The target is a Leptospirillum protein annotated as "4-hydroxybenzoyl-CoA thioesterase family active site".

Target sequence: MILREGDAIIFSMVTQTDFRVRYSETDGQRRAHHSHYPVWFEMGRADFCRQAGFDYKHLENTGFFLVVARLECQYKSPLEYDDLVRVETRLISLSRKLMTFSYRVINITQHEKFAGEGETLLVCVDRDGRPASLPPDVSERLHSCKTPSKGKIHASFSGG

Starting minibinder sequence: MITITITKEGNVLTLNIVDEERPGQRVRLVYTYSPGVSVDDIIEDAANQLLQFAKIDGWKEKYEKKLEEFKELVKEVLEGKPEAILIID

Co-folded model of the target and the binder:
């Protein structure tokens, strides 16, 4: 039986960005402060865009910029100084002007323990900071890497 | 050299892609499928999505020469082999 688009096979691209928690990112108890999650998300998002073939120089040369309009974080377990951390990044929604990225933060040092997750909404803006449509070539490249965002991923396993 | 490791866990097929000239950047292509989806449909979709990725990443022609090998490796993993590896030189 072949199901409809999105119901039977869900495709996604996931990039992995690895780094160690730096001392400057920790408090006096060696735990990373949760305020660094947005920076770690940005690192993962940059790697995702590069792997999607997205050239920031081309976008900026044509007068367009990506800015974060909304951020959501959920913290599940602490990270400590010098832990090896992996940020897994997905593009889960794309429109003419908007992109939503999701992130999973994994503590590799602690046997792949789930540390947290989040989402960012990015808006394409022009040089004046006004919302603008993504250039078609950038939009096409991002679309080919997007995870279908309709329903939860487990909904296509009859979880809905 | 591009190394593609093909694994399956449950109804999730994963292609882990490592470009050994850029080892700090790794990509996973992930396919979650319903139990009723045919093996042939999974293979064809995986082959097409990898082709699109190879096009973006600049090794489309090299992958095309190994397309049938890729499909056979995916089939073997879907049929129970714990993992398979494709090398793109």
């Amino acid at each position: 039986m072949i199901l409809r688009e999105g119901d039977a096979i869900i495709f996604s691209m996931v990039t992995q960005t690895d780094f160690r928690v730096r001392y400057s990112e920790t408090d006096g108890q060696r735990r990373a402060h949760h305020s660094h999650y947005p920076v770690w998300f940005e690192m993962g998002r940059a790697d995702f865009c590069r792997q999607a073939g997205f050239d920031y120089k081309h976008l900026e040369n044509t007068g367009f910029f990506l800015v974060v309009a909304r951020l959501e974080c959920q913290y599940k377990s602490p990270l400590e100084y010098d832990d090896l951390v992996r940020v897994e990044t997905r593009l889960i929604s794309l429109s003419r002007k908007l992109m939503t990225f999701s992130y999973r933060v994994i503590n590799i040092t602690q046997h792949e323990k789930f540390a947290g997750e989040g989402e960012t909404l990015l808006v394409c803006v022009d040089r004046d900071g006004r919302p603008a449509s993504l250039p078609p070539d950038v939009s096409e490249r991002l679309h080919s890497c997007k995870t279908p965002s309709k329903g939860k991923i487990h909904a296509s396993f009859s979880g809905g | 050299m591009i190394t593609i490791t093909i694994t399956k866990e449950g109804n999730v097929l994963t292609l882990n892609i490592v470009d050994e000239e850029r080892p700090g950047q790794r990509v996973r292509l992930v396919y979650t499928y319903s139990p009723g989806v045919s093996v042939d449909d999974i293979i064809e979709d995986a082959a097409n999505q990898l082709l699109q990725f190879a096009k973006i990443d600049g090794w489309k022609e090299k992958y095309e020469k190994k397309l049938e090998e890729f499909k056979e490796l995916v089939k073997e993993v879907l049929e129970g082999k714990p993992e398979a590896i494709l090398i793109i030189d």

All the structures and binding outcomes here are computational predictions, and none has been measured.

Round 1 makes the mutation D57Q in the binder's first helix, and predicted affinity rises sharply. The starting design cannot be placed reliably on the target, so there are no D57 contacts to compare. In the variant, Q57 hydrogen bonds to the target's Q51, reaching both its backbone and its side chain. Glutamine is longer than aspartate and uncharged, and its amide can donate hydrogen bonds as well as accept them, which plausibly lets it anchor this part of the helix. The D57Q variant becomes the working design.

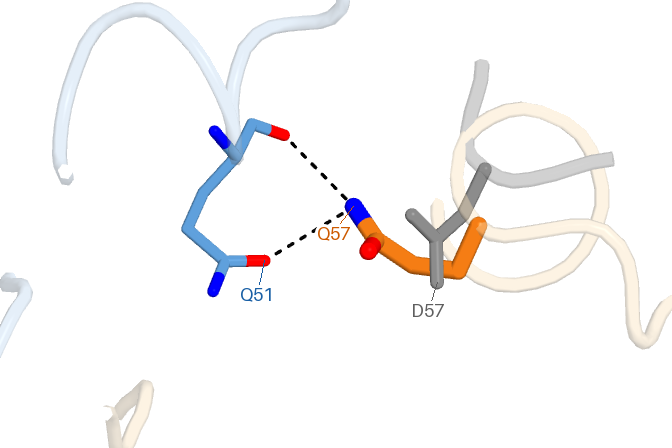
D57Q beside the target's Q51, with the old side chain in gray, the new one in orange and the target residue in blue. Dashes in these pictures mark polar contacts in a single prediction; the text counts only contacts that most of the models share.

Round 2 tries S34E in a binder loop, and computed binding stays about the same. S34 makes a backbone hydrogen bond with the backbone of the target's A8. E34 keeps that bond and also rests against A8. A bond between backbones can survive a change of side chain, and the extra touch on a small alanine appears to add little. The working design keeps S34.

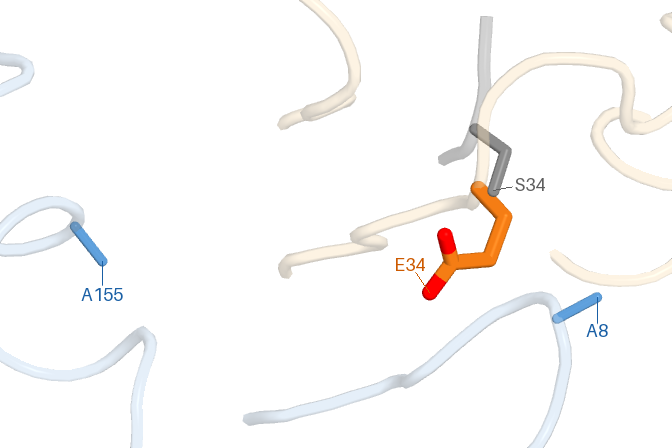
The S34E mutation, with target residues A8 and A155.

In round 3, Q25K on the binder's third strand leaves predicted affinity essentially unchanged. Q25 lies against the target's D47. Lysine preserves that contact and adds a salt bridge to D47, but it also brings its positive charge close to the target's R50. The attraction and repulsion may roughly cancel, a common risk where a surface carries opposite charges side by side. The mutation is not carried forward.

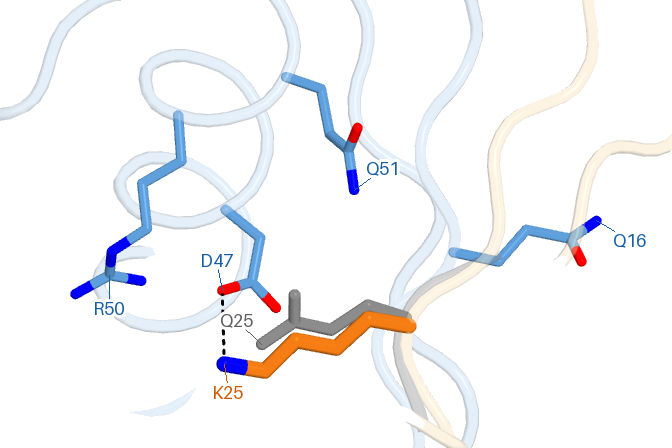
Q25K among the target's Q16, D47, R50 and Q51.

Round 4 brings N11Q to a loop of the binder, and computed binding holds level. Neither the asparagine nor the glutamine keeps up any contact with the target. Lengthening an amide side chain by one carbon would be expected to matter little when it has no partner across the interface. N11 stays.

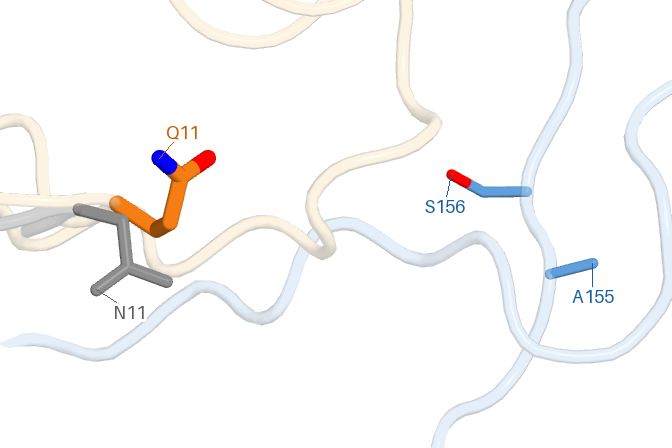
A close view of N11Q with A155 and S156 of the target.

With E61K in the binder's second helix, round 5 produces no real shift in predicted affinity. The mutation reverses a charge, but neither side chain engages the target consistently. Even a drastic chemical change can apparently pass unnoticed this far from the interface. The working design retains E61.

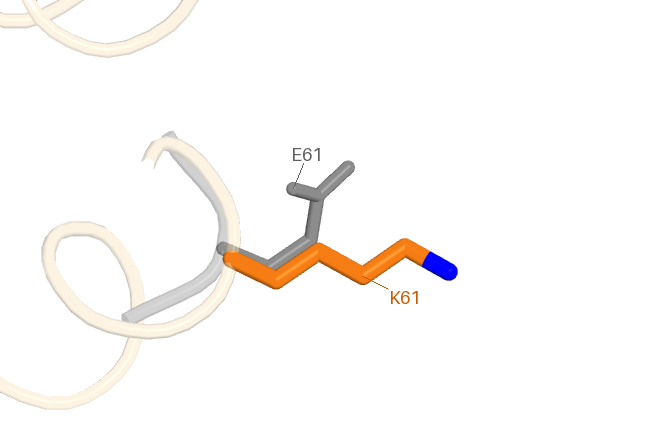
E61K on the binder, with no target residue near enough to be drawn.

Round 6 puts V30T in the third strand, and computed binding goes down. V30 pairs backbone to backbone with the target's S12. Threonine maintains the pairing and adds another hydrogen bond to S12, so the contacts alone do not explain the loss. The two side chains are similar in shape, and one possibility is that pulling threonine's hydroxyl away from water costs more than the new bond returns. Valine is kept.

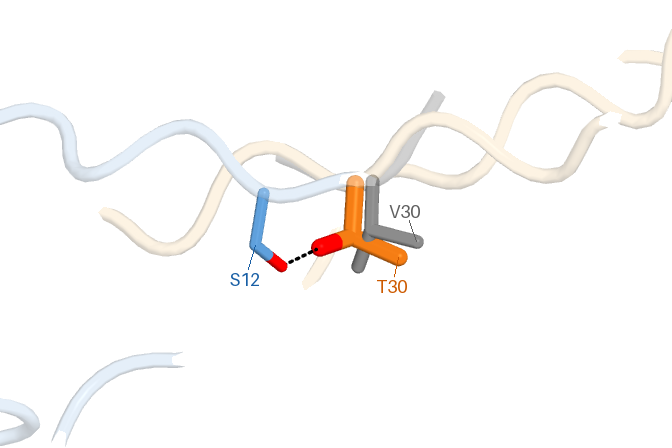
V30T next to the target's S12.

Round 7 tests V27K on the same strand, and predicted affinity falls steeply. V27 nestles against the target's M13 and Q51, whereas the lysine variant has no dependable docked arrangement. Valine is compact and nonpolar, and its branching close to the backbone suits a strand. A long, charged side chain probably fits poorly in its place beside the methionine. The working design is unchanged.

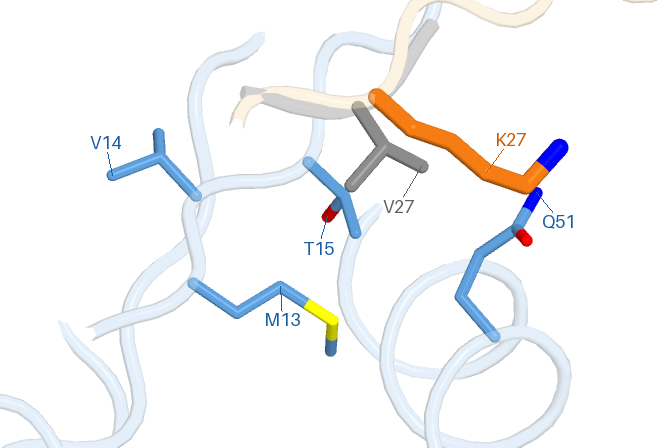
V27K laid onto the working design's pose, with target residues M13, V14, T15 and Q51.

V27F follows in round 8, and computed binding goes down by a wide margin. Where valine contacts the target's M13 and Q51, phenylalanine leaves the placement of the whole binder uncertain. Since phenylalanine is nonpolar too, charge cannot be the only thing this position is sensitive to. Size or shape is a likelier problem for both replacements, and V27 remains.

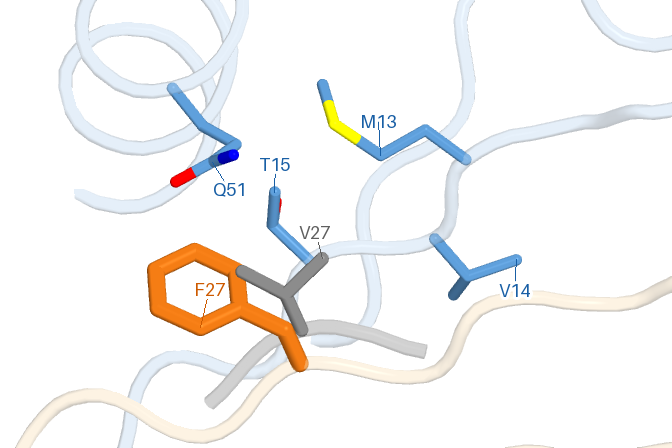
V27F shown with M13, V14, T15 and Q51 on the target.

Round 9 makes the mutation V27W, which brings a large decrease in predicted affinity. Tryptophan sits against the target's T15 and Q51, giving up valine's contact with M13. The effects spread to the binder's first helix: F53, I56 and Q57 all gain packing against the target's Q51, while Q57 loses its hydrogen bond to that residue's backbone. The bulky ring seems to shift how the binder sits, and the added packing does not compensate. Taken together, lysine, phenylalanine and tryptophan suggest a space suited to something as small as valine, which the working design keeps.

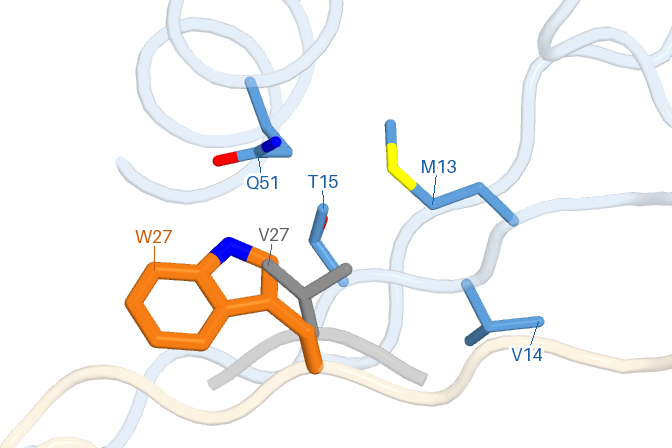
The V27W mutation and the target's M13, V14, T15 and Q51.

In round 10, Q49M in the first helix sends computed binding down sharply. Q49 leans on the ring of the target's F11, and with methionine the prediction no longer settles on a trustworthy complex. Methionine would ordinarily seem a good partner for an aromatic ring, so the known contact does not account for this result. Glutamine's polar tip may suit a partly exposed position, though that is only a guess. Q49 stays in place.

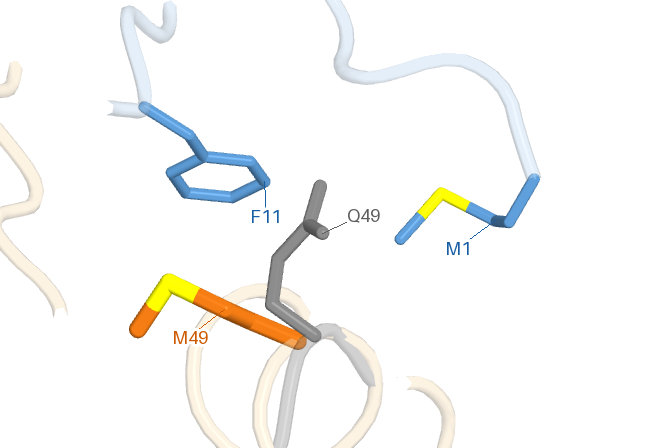
Q49M with target residues M1 and F11.

Round 11 introduces Y33W at the end of the third strand, and predicted affinity increases. Y33 only grazes the target's A8 and I9, while tryptophan makes firmer contact with I9. Its broader ring system probably covers nonpolar surface that tyrosine hardly reaches. The same amino acid that is disfavored at position 27 is helpful here, presumably because there is room for it. Y33W joins D57Q in the working design.

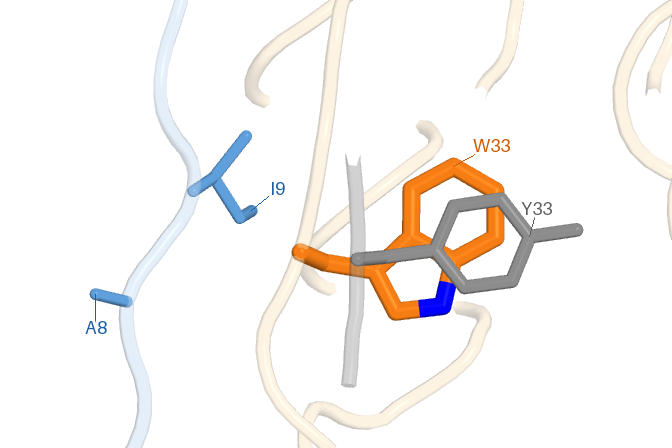
Y33W alongside A8 and I9 of the target.

Round 12 places I56E in the first helix, and predicted affinity falls a long way. I56 rests against the target's R141, and glutamate replaces that packing with a salt bridge to the same residue. Pairing opposite charges looks attractive, but surface salt bridges often yield little because both partners are already well solvated. The nonpolar bulk of isoleucine is likely worth more here, and the mutation is dropped.

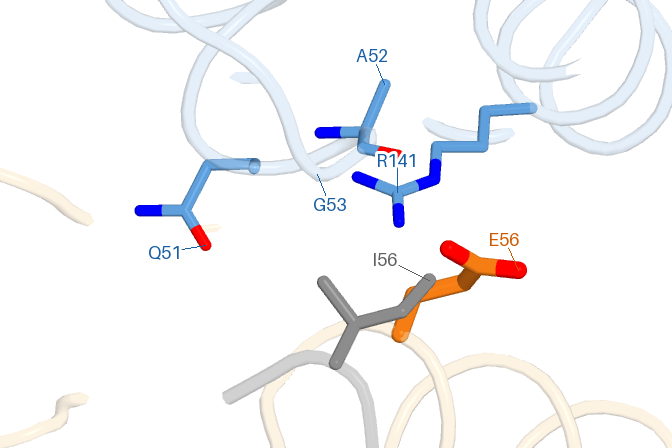
I56E with the target's Q51, A52, G53 and R141.

Round 13 changes the binder's second strand with N16L, and computed binding goes up. The old and new side chains both just brush the target's Q16, so the contacts offer no explanation. Leucine is generally more at home in a strand than asparagine, and it may help by steadying the binder's own sheet. The working design is now D57Q/Y33W/N16L.

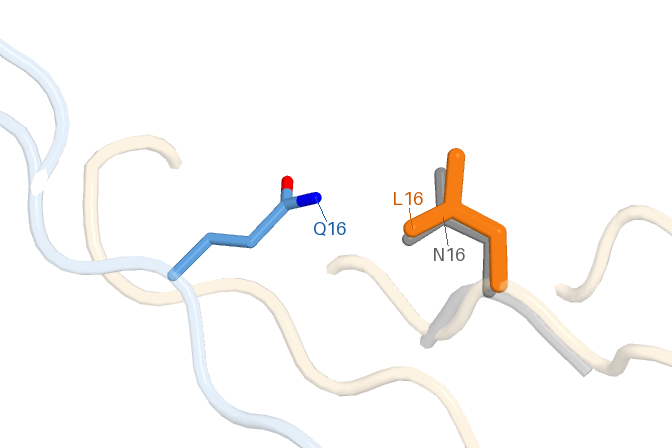
The binder's N16L mutation near the target's Q16.

Round 14 combines Q49I/F53L in the first helix, and predicted affinity decreases greatly. Beforehand, Q49 contacts the target's F11, and F53 lightly touches the target's M13 and Q51. Afterward, the binder's position is too uncertain for contacts to be assigned. The result resembles that of Q49M and fits a preference for glutamine at position 49. However, F53L is not tested alone, so either mutation or both could be responsible. Neither is kept.

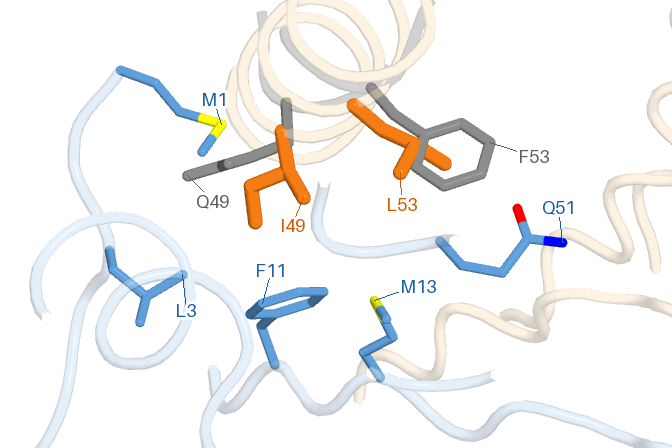
Q49I/F53L with target residues M1, L3, F11, M13 and Q51.

In round 15, the third strand takes R28W, and computed binding is about where it was. R28 shares a backbone hydrogen bond with the target's V14 and forms a salt bridge with its E88, but also lies near its positively charged R90. Tryptophan keeps the backbone bond and trades both charge interactions for a hydrogen bond to the target's Q16 and packing against its Q16 and F157. Elsewhere, the binder's Q25 gains a hydrogen bond to the target's Q51, while R26 and V30 pick up contacts with the target's R86 and F157, respectively. These additions may simply offset the lost salt bridge and the cost of fitting a large ring. R28W is not adopted.

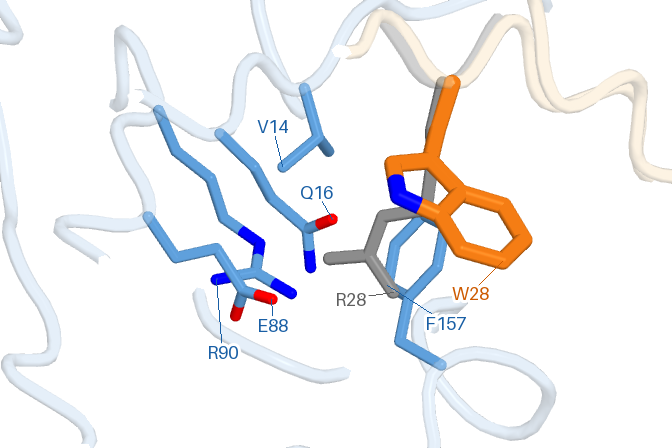
R28W among V14, Q16, E88, R90 and F157 of the target.

Round 16 pairs a loop mutation with a third-strand mutation, G24S/R28E, and predicted affinity rises. S24 retains glycine's backbone hydrogen bond with the target's D18 and adds packing against that residue. E28 preserves the backbone bond to the target's V14 and hydrogen bonds to its Q16. Arginine's salt bridge to the target's E88 is gone, but so is the positive charge near R90. Serine may make the loop less floppy, and glutamate may suit the local charges better, but the gain cannot be assigned to either one alone. Both enter the working design.

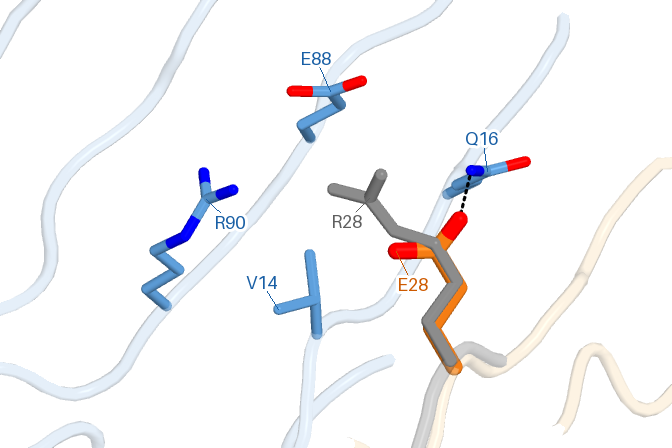
R28E with the target's V14, Q16, E88 and R90.

The best design overall is D57Q/Y33W/N16L/G24S/R28E, with a confidently modelled interface and a predicted affinity far above that of the start.

Its sequence is: MITITITKEGNVLTLLIVDEERPSQRVELVYTWSPGVSVDDIIEDAANQLLQFAKIQGWKEKYEKKLEEFKELVKEVLEGKPEAILIID

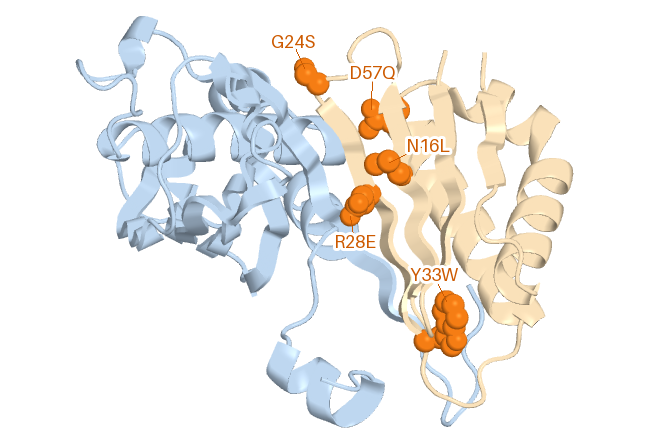
The whole final complex, with the target in pale blue, the binder in pale orange and the side chains that differ from the start as orange spheres.

Against this target, the predictions favor a binder that lays a strand alongside the target's own. Binder residues S24, R26, E28, V30, T32 and S34 form a ladder of backbone hydrogen bonds with the target's D18, Q16, V14, S12, I10 and A8, respectively. Side chains along this ladder have some freedom: position 34 accepts serine or glutamate, position 28 accepts arginine or tryptophan, and serine at 24 together with glutamate at 28 improves computed binding. Position 30 prefers nonpolar valine to threonine.

Beside the ladder, the modelled interface covers the target's nonpolar I9, F11 and M13. The binder's V37 and D45 meet I9, its L29, Y31 and Q49 meet F11, and its V27, L29 and F53 meet M13. The favored choices are a compact valine at 27 and glutamine at 49, with phenylalanine best left at 53. Farther along the helix, the predictions call for a nonpolar isoleucine at 56, which lies against the target's A52 in the final model, and a glutamine at 57 to hydrogen bond with the target's Q51. Tryptophan at 33 and leucine at 16 also raise predicted affinity, although neither is among the final model's main contacts.

The changes to avoid are long or bulky side chains at 27, nonpolar replacements for Q49, and acidic residues at 56 or 57. An extra hydrogen bond or salt bridge is no guarantee of better computed binding, especially when it comes at the expense of a nonpolar side chain that already fits.